Substitutions in an antibody Fv modelled against a bacterial 2Fe-2S ferredoxin

The target was a bacterial 2Fe-2S ferredoxin, a small electron carrier, with this sequence: MAKVTYITPSGNEVVVEDAIGNLMEIAREYDVEGIEGACSGCCSCATCHVRVKAEWLDKTGRATEAEQDLIDLESGTDERSRLSCQIEMSDELDGLVVEVAPF

The starting binder was an antibody Fv with these heavy and light chains: VH: EVKLLESGGGLVQPGGSQKLSCAASGFDFKYAFMSWVRQAPGKGLEWIGEITAADGKTNYTPSLKDKFIISRDNAKNTLYLQMSKVRSEDTALYYCAREFKTNLEYWGQGTTLTVSS VL: DIVMTQAAFSNPVTLGTSASISCRSSKSVVGSYGVTRLYWYLQKPGQSPQLLIYQASNRASGVPDRFSSSGSGTDFTLRISRVEAEDVGVYYCAQNLNFTITFGGGTKLEIK

Predicted starting complex, target first:
Amino acid sequence: MAKVTYITPSGNEVVVEDAIGNLMEIAREYDVEGIEGACSGCCSCATCHVRVKAEWLDKTGRATEAEQDLIDLESGTDERSRLSCQIEMSDELDGLVVEVAPF
Amino acid sequence: EVKLLESGGGLVQPGGSQKLSCAASGFDFKYAFMSWVRQAPGKGLEWIGEITAADGKTNYTPSLKDKFIISRDNAKNTLYLQMSKVRSEDTALYYCAREFKTNLEYWGQGTTLTVSS
Amino acid sequence: DIVMTQAAFSNPVTLGTSASISCRSSKSVVGSYGVTRLYWYLQKPGQSPQLLIYQASNRASGVPDRFSSSGSGTDFTLRISRVEAEDVGVYYCAQNLNFTITFGGGTKLEIK
């Protein structure tokens, strides 16, 4: 079982203890503030932008070229930016913490 | 202000090993993707590779993959380039650079490695 | 494996006139969602390279508006209006599609 914590734009924490699926799907199920998922995870928009905490960057890995294009089209992104629909929860990510980007 | 300072160059014999350093300041080093680029005398720029943020993965120019090891020490704000079995063709000015949105925005002054002939 | 091609020299230019520097890639450098991964660098004599243009059309911080870049897919041109003496140096194009950087051979700008 894998736990993920979302830090919302308002600073609240949403903790999901038995997270299954990608981070966008999980965030919508638990009504996490700031994640819209307008493209339903098809990697064609940046409405599910999160920032990965430093200690998790090597485990979540680098965005693909296509994902990076979408990220680079948006302002306010940096090296921590990922699309939540592109990060699949697994036992290796147990304890993952991400920050939801402000809308 | 971003500052990058390479060191560790100098004269090296063929077949030897060398480790170059790049001291970084003025930014949060652990979040930065970093590159090494070299320039042989009178020649153009050649990207060696990069290291991603944190405890980062490396990515190299394919033809150089077996010669170089890029590493970082985030506690010391230092980027490293390890080379082995150096040859005269490795004589060059070696730059470190900080990446931003996949471009090389900030560059150091470079350090010269000379492989004796 | 993307090859970037530049002529080694530009035609010498008179101060205050325009210069153009060409770059060609062996493949398109446009990403899946339209970001053009083309970059221009200047290396002035005795100095380290500096970024001029990123993602084909954006000037880096502190770069004067007399520098501009145009082109599409595989053919790109850096244009320098009102060339100044400090613009002397070698201009490199580069691509970074798929996170691997390839530089062109560099084009030397000379003043008459």
């Amino acid at each position: 079982m894998a736990k993920v914590t979302y830090i919302t734009p308002s600073g609240n924490e949403v903790v999901v203890e038995d997270a299954i699926g990608n981070l966008m799907e999980i965030a919508r199920e638990y009504d996490v503030e700031g994640i819209e998922g307008a493209c339903s995870g098809c990697c064609s928009c940046a409405t599910c932008h999160v920032r990965v905490k430093a200690e998790w960057l090597d485990k979540t890995g680098r965005a693909t070229e296509a994902e990076q294009d979408l990220i680079d089209l948006e302002s306010g992104t940096d090296e921590r930016s990922r699309l939540s629909c592109q990060i699949e929860m697994s036992d290796e990510l147990d304890g993952l913490v991400v920050e939801v980007a402000p809308f | 202000e971003v500052k990058l300072l390479e060191s560790g160059g100098g004269l090296v014999q063929p077949g030897g090993s060398q480790k170059l350093s790049c001291a970084a300041s003025g930014f949060d080093f652990k979040y930065a993707f970093m590159s090494w680029v070299r320039q042989a005398p009178g020649k153009g720029l050649e990207w060696i590779g990069e290291i991603t943020a944190a405890d980062g993965k490396t990515n190299y120019t394919p033809s150089l993959k077996d010669k170089f090891i890029i590493s970082r020490d985030n506690a010391k704000n230092t980027l490293y380039l390890q080379m082995s079995k150096v040859r005269s063709e490795d004589t060059a000015l070696y730059y470190c650079a900080r990446e931003f949105k996949t471009n090389l925005e900030y560059w150091g002054q470079g350090t010269t490695l000379t492989v004796s002939s | 494996d993307i090859v970037m091609t530049q002529a080694a020299f530009s035609n010498p230019v008179t101060l205050g006139t325009s210069a153009s520097i060409s770059c060609r890639s062996s493949k398109s450098v446009v990403g899946s969602y339209g970001v053009t991964r083309l970059y221009w660098y200047l290396q002035k004599p005795g100095q380290s390279p500096q970024l001029l243009i990123y993602q084909a059309s954006n000037r880096a911080s502190g770069v004067p508006d007399r520098f501009s870049s145009s082109g599409s897919g595989t053919d790109f041109t850096l244009r320098i209006s009102r060339v100044e003496a400090e613009d002397v140096g070698v201009y490199y194009c580069a691509q970074n599609l798929n996170f691997t950087i390839t530089f062109g051979g560099g084009t030397k700008l000379e003043i008459k």

The site lay between target residues A54 and R80, on helices and the loops beside them. It was rich in acids, including D58, E65, D69, D72 and E79, with basic residues at R62 and R80 and leucines at L57, L70 and L73. Residues are numbered sequentially along each chain, not by an antibody scheme, and binder residues are labelled heavy or light.

All structures and outcomes here were computed, and none was confirmed by experiment. Each trial was made on the baseline, the best design up to that point, and compared with it.

Trial 1. The substitutions were Y to W at heavy position 31 and F to I at light position 99. The predicted hold on the target was looser. Heavy Y31 had rested against target A54, L57 and R80, and the tryptophan lost L57, as did heavy A54. Light F99 had spanned target R62, T64, E65 and Q68, whereas isoleucine reached only R62. A new hydrogen bond from light Q55 to target D72 apparently did not offset the lost packing. Neither substitution was kept.

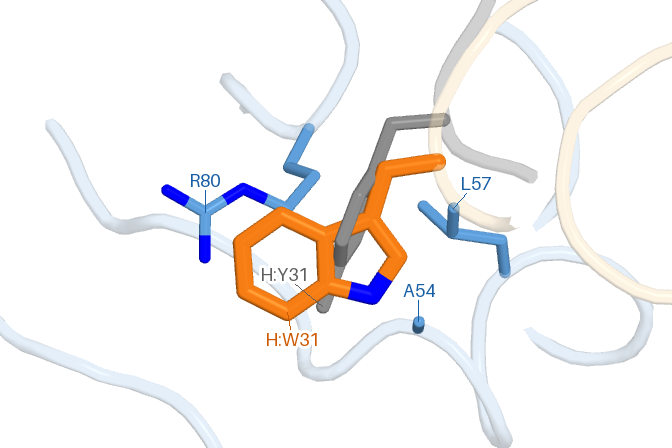
Y to W at heavy position 31 beside target A54, L57 and R80, with the old side chain in gray, the new one in orange and target residues in blue. Each close-up shows one of several predicted models, with close polar atoms joined by dashes; the text follows the consensus of the predictions, so the two can differ.

Trial 2. Substituting V to Y at light position 35 was predicted to destabilize the complex greatly. The valine, in CDR-L1, had sat against target D69 and L73, and with tyrosine the model found no reliable binding pose. The space probably suited a compact nonpolar group and could not take a large ring. Valine stayed.

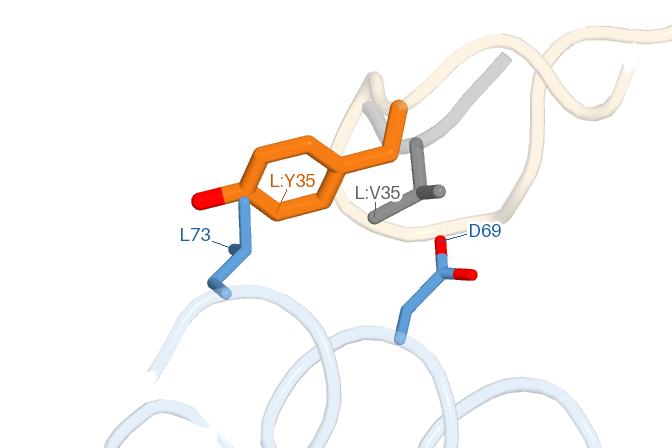
V to Y at light position 35 near target D69 and L73, with the variant laid onto the baseline pose.

Trial 3. After E to N at heavy position 50, the predicted affinity was far lower. The glutamate, in CDR-H2, had formed a salt bridge with target R62. Asparagine is shorter and uncharged, and the variant could not be placed with confidence. Since this substitution came alone, it suggested that the charge pair anchored the interface. Glutamate was retained.

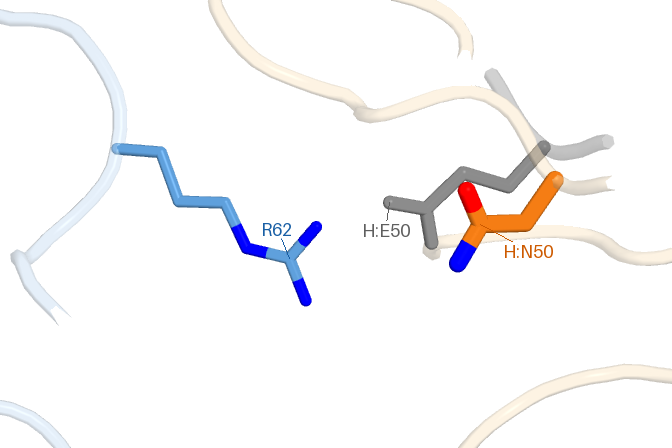
E to N at heavy position 50, shown with target R62.

Trial 4. For N to Q at heavy position 59 with G to R at light position 34, the model expected binding to fall sharply. Heavy N59 had made no consistent contact, and light G34 had only grazed target D69. No dependable pose emerged. Arginine might have crowded the loop despite its complementary charge, but the sparse contacts did not explain the result or single out either substitution. Both were dropped.

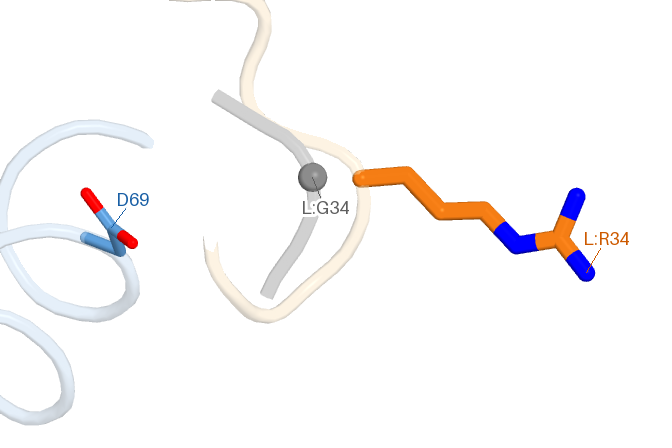
G to R at light position 34, shown with target D69.

Trial 5. The substitution was G to K at light position 31, and the modelled hold was much looser. The glycine had lain at the edge of contact with target E65 and D69. Lysine could in principle pair with either acid, yet the variant had no credible pose. CDR-L1 may have needed the small size or backbone freedom of glycine here. The baseline stood.

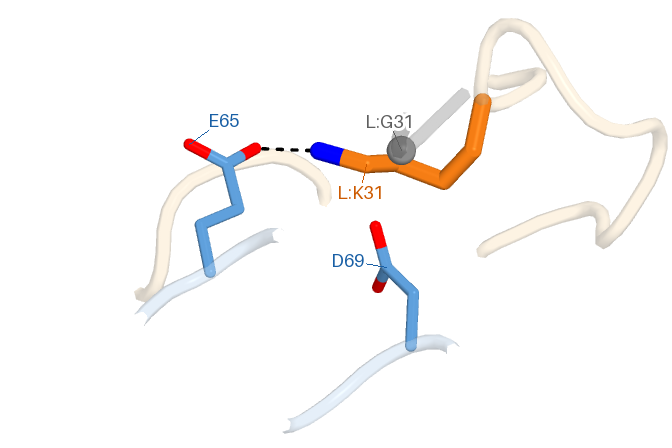
G to K at light position 31, shown with target E65 and D69.

Trial 6. Combining K to E at heavy position 101 with G to Y at light position 31 was predicted to destabilize the complex severely. Heavy K101 had brushed target D72, E74 and T77, and light G31 had been close to target E65 and D69. The model could not settle on a pose. Glutamate would bring negative charge to an acidic patch, and tyrosine would add bulk where lysine had already fared badly, so either could have been responsible. Neither was carried forward.

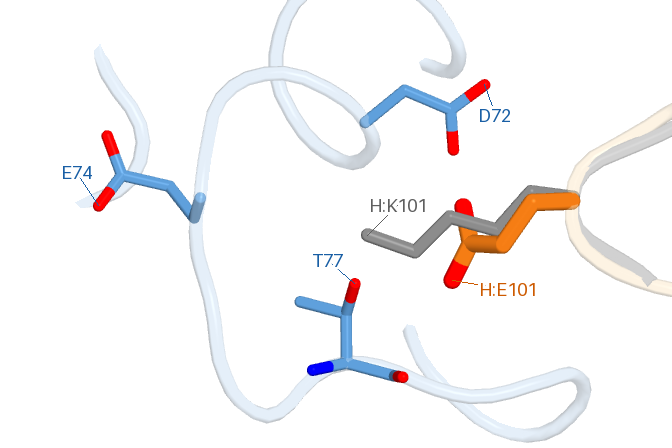
K to E at heavy position 101 near target D72, E74 and T77, with the variant laid onto the baseline pose.

Trial 7. After A to W at heavy position 53 and Y to H at light position 33, the computed affinity was higher. The alanine had scarcely reached target L57, while the broad indole ring covered L57, G61 and R62. Heavy A54 left target L57, and heavy D55 was no longer close to the like charge of target D58. At light position 33, histidine kept the packing on target A66, D69 and L70 and the backbone hydrogen bond to D69. It lost target S44 and exchanged a hydrogen bond to the target C43 backbone for one to the A66 backbone. The added heavy chain packing was a plausible source of the gain, though it was not isolated. Both substitutions entered the baseline.

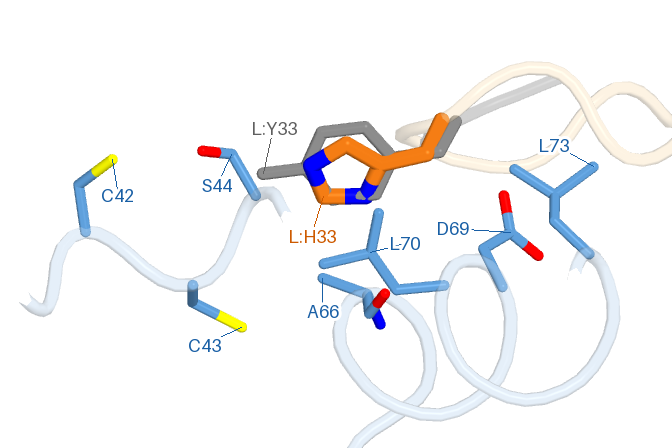
Y to H at light position 33, shown with target residues including C43, S44, A66, D69 and L70.

Trial 8. For S to R at light position 32 with F to Y at light position 99, the model expected binding to fall. The serine had hydrogen bonded to target E65 through both side chain and backbone. Arginine lost those bonds, keeping contact with target A66 and a backbone bond to D69. The tyrosine preserved the phenylalanine's packing and added a hydrogen bond to the target A63 backbone. Heavy K101 also gained a bond to the target D72 backbone, and light N98 one to target E65. The serine's close fit may have been worth more than these additions. The pair was discarded.

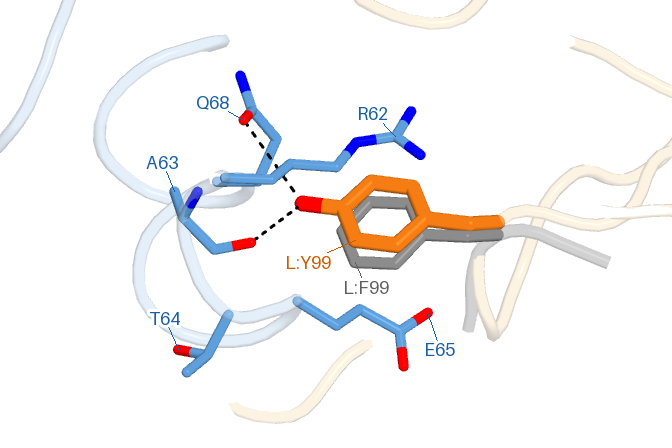
F to Y at light position 99, shown with target R62, A63, T64, E65 and Q68.

Trial 9. The substitutions were F to H at heavy position 100 and R to Y at light position 37. The predicted hold was far looser. Heavy F100 had made only marginal contact with target E79, but light R37 had formed salt bridges with target D69 and D72. The variant gave no trustworthy pose. Losing the arginine's charge seemed the likelier cause, although the histidine could have contributed. The baseline was unchanged.

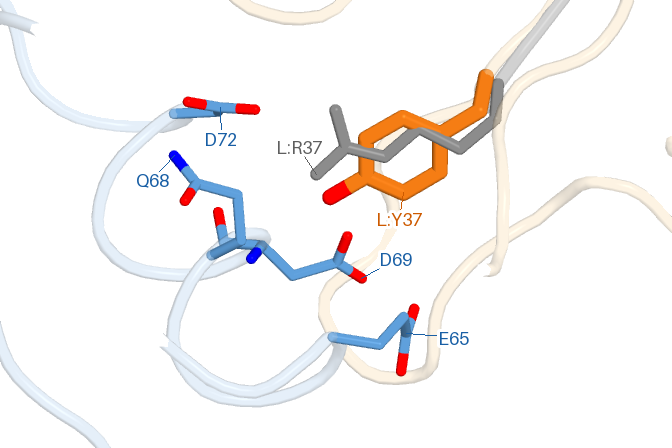
R to Y at light position 37 near target E65, Q68, D69 and D72, with the variant laid onto the baseline pose.

Trial 10. Pairing W to Y at heavy position 53 with R to N at heavy position 98 destabilized the modelled complex. The smaller ring still touched target L57 but no longer reached G61 or R62. Heavy R98 had formed a salt bridge with target E79 in the baseline, and asparagine made no lasting contact. Packing and a charge pair disappeared together, so their costs could not be separated. Tryptophan and arginine remained.

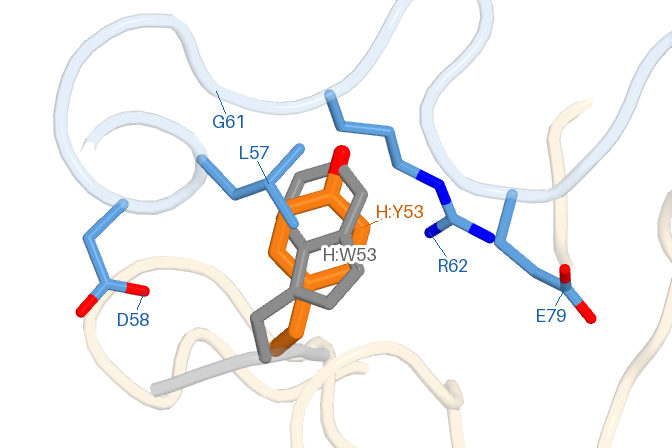
W to Y at heavy position 53, shown with target L57, D58, G61, R62 and E79.

Trial 11. After H to Y at light position 33 and L to F at light position 97, the predicted affinity was higher. The restored tyrosine lay against target A66, D69 and L70 and kept the backbone bond to D69, though the histidine's bond to the A66 backbone was gone. Phenylalanine rested on target E65, as leucine had, and heavy T52 lost its packing on target R62. Larger rings may have filled the same spaces better, but the contacts did not account for the gain. Both substitutions were carried forward.

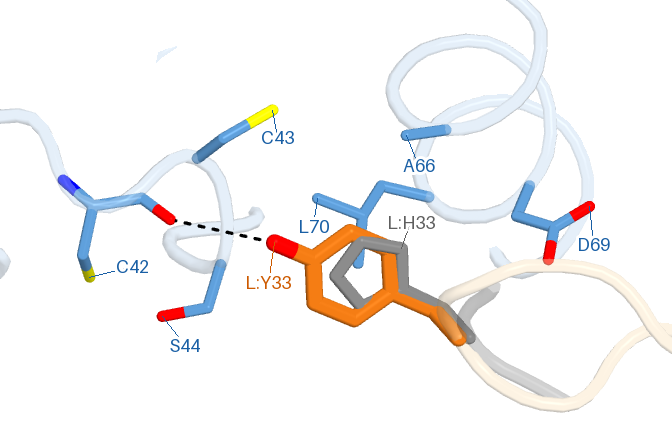
H to Y at light position 33, shown with target residues including A66, D69 and L70.

Trial 12. For K to T at heavy position 57, the model expected binding to hold about steady. The lysine had only skimmed target D58, and threonine made no regular contact. This peripheral pairing of opposite charges seemed to contribute little. The baseline kept lysine.

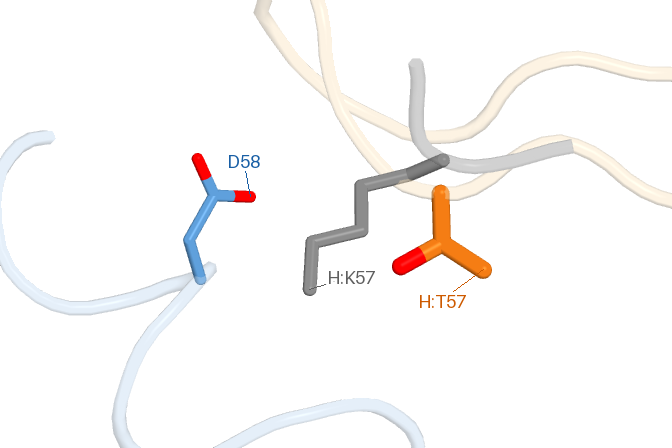
K to T at heavy position 57, shown with target D58.

Trial 13. The substitution was Y to D at light position 33, and the computed hold was much looser. The tyrosine had covered target A66, D69 and L70, and with aspartate no convincing pose was found. Both tyrosine and histidine had fitted here, suggesting that the position needed a ring, could not bear a negative charge beside target D69, or both. Tyrosine stayed.

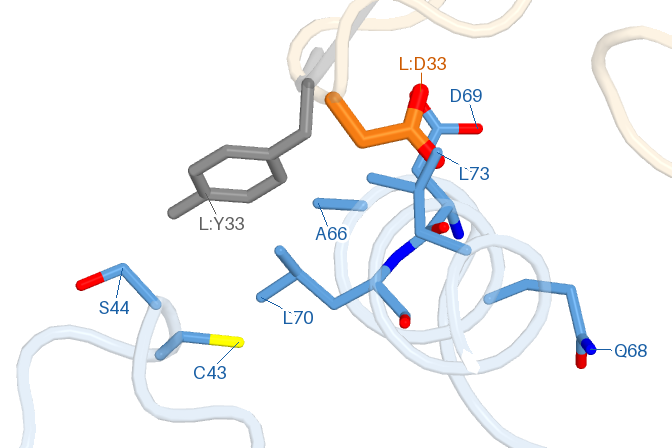
Y to D at light position 33 near target residues including A66, D69 and L70, with the variant laid onto the baseline pose.

Trial 14. Together, S to E at light position 32 and R to Y at light position 37 were predicted to destabilize the complex greatly. The serine had hydrogen bonded to target E65 and D69, and the arginine had paired with target D69 and D72. The variant's placement was unreliable. Adding an acid and removing a base would both be expected to disfavor this acidic helix, and neither was tested alone. Both were set aside.

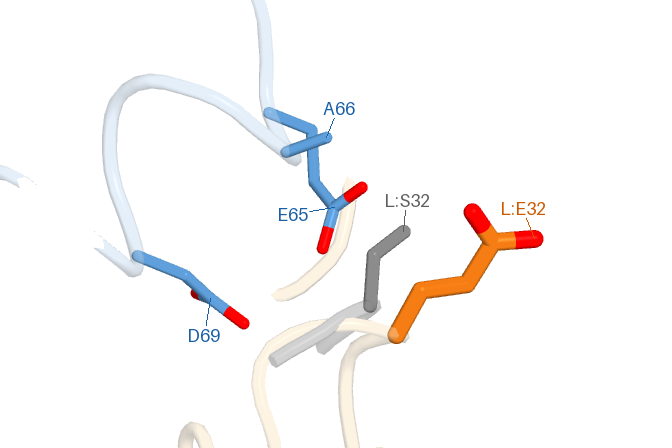
S to E at light position 32 near target E65, A66 and D69, with the variant laid onto the baseline pose.

Trial 15. After K to Y at heavy position 101 and F to Y at light position 99, the modelled affinity was far lower. In this baseline, heavy K101 lay against target T77 and hydrogen bonded to it and to the E74 backbone. Light F99 still spanned target R62, T64, E65 and Q68. No pose could be assigned with confidence. Tyrosine at light position 99 had preserved that packing in trial 8, which pointed tentatively to the loss of the flexible, positive lysine. The baseline stood.

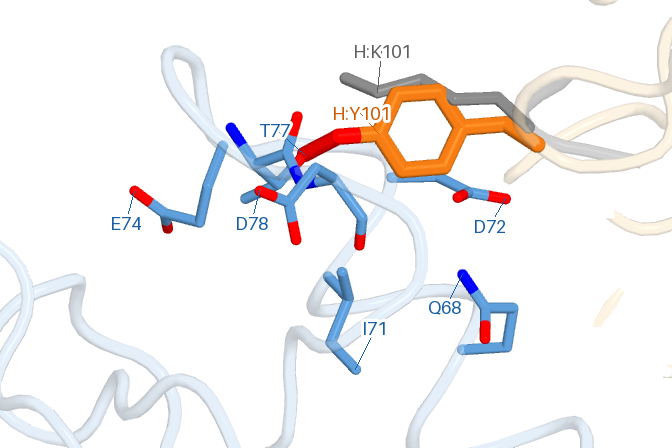
K to Y at heavy position 101, shown with target residues including D72, E74, T77 and D78.

Trial 16. For F to L at heavy position 100, the model expected binding to stay about the same. Both side chains made only glancing contact with target E79, so an aromatic ring seemed unnecessary at this CDR-H3 position. Phenylalanine was left in place.

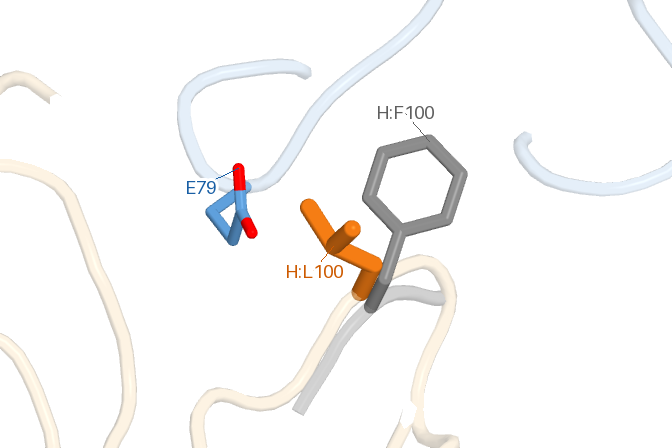
F to L at heavy position 100, shown with target E79.

Trial 17. The substitution was T to L at heavy position 52, and the predicted hold was tighter. Threonine had hardly reached target R62, whereas leucine packed against it. Arginine has a nonpolar stem beneath its charged tip, and the longer hydrophobic side chain probably helped bury it while heavy E50 kept its salt bridge. Leucine joined the baseline.

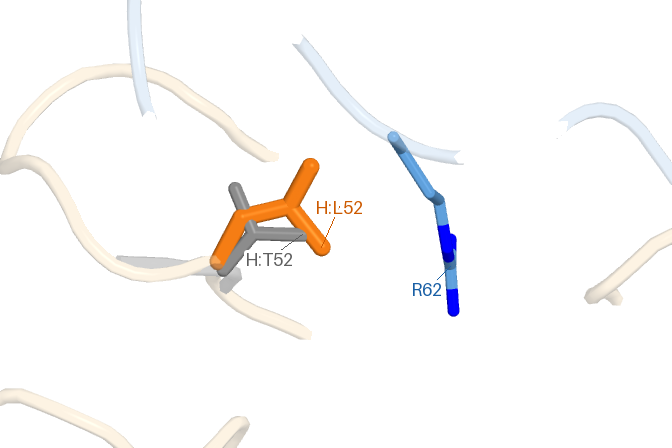
T to L at heavy position 52, shown with target R62.

The design from trial 17 was the best overall. It differed from the start by T to L at heavy position 52, A to W at heavy position 53 and L to F at light position 97. It was predicted to bind far better than the start, with moderate confidence in the modelled interface. Its sequences were: VH: EVKLLESGGGLVQPGGSQKLSCAASGFDFKYAFMSWVRQAPGKGLEWIGEILWADGKTNYTPSLKDKFIISRDNAKNTLYLQMSKVRSEDTALYYCAREFKTNLEYWGQGTTLTVSS VL: DIVMTQAAFSNPVTLGTSASISCRSSKSVVGSYGVTRLYWYLQKPGQSPQLLIYQASNRASGVPDRFSSSGSGTDFTLRISRVEAEDVGVYYCAQNFNFTITFGGGTKLEIK

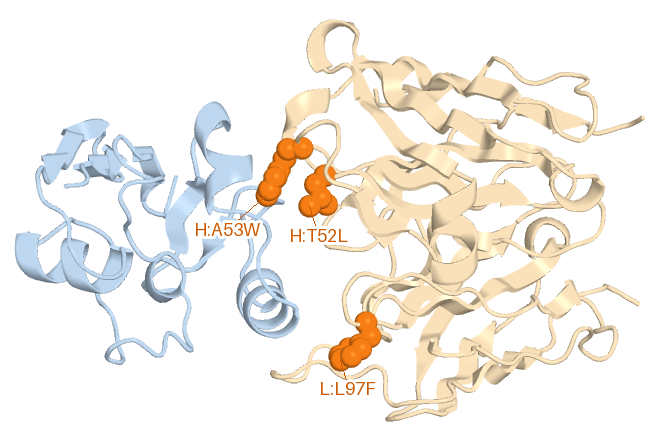
The whole final complex, with the target in pale blue, the binder in pale orange and the side chains that differ from the start as orange spheres.

Around target R62, the predictions favored an acid at heavy position 50 surrounded by nonpolar packing from heavy F33, heavy L52 and light F99. Beside these, the large ring of heavy W53 covered target L57, G61 and E79, and heavy Y31 met target A54, L57 and R80. Along the acidic helix, they favored a close-fitting CDR-L1, with glycine at light position 31, a small hydrogen bonding serine at 32, a ring at 33 and a compact valine at 35, while light F97 rested on target E65. The favored designs also kept light R37 opposite target D69 and D72 and heavy K101 near target E74 and T77, though these were only ever changed alongside other residues. Heavy positions 57 and 100 each tolerated a conservative or smaller replacement. The predictions argued against breaking the salt bridges, adding acids opposite the acidic surface, and putting bulky side chains at the small CDR-L1 positions, even when their charge complemented the target.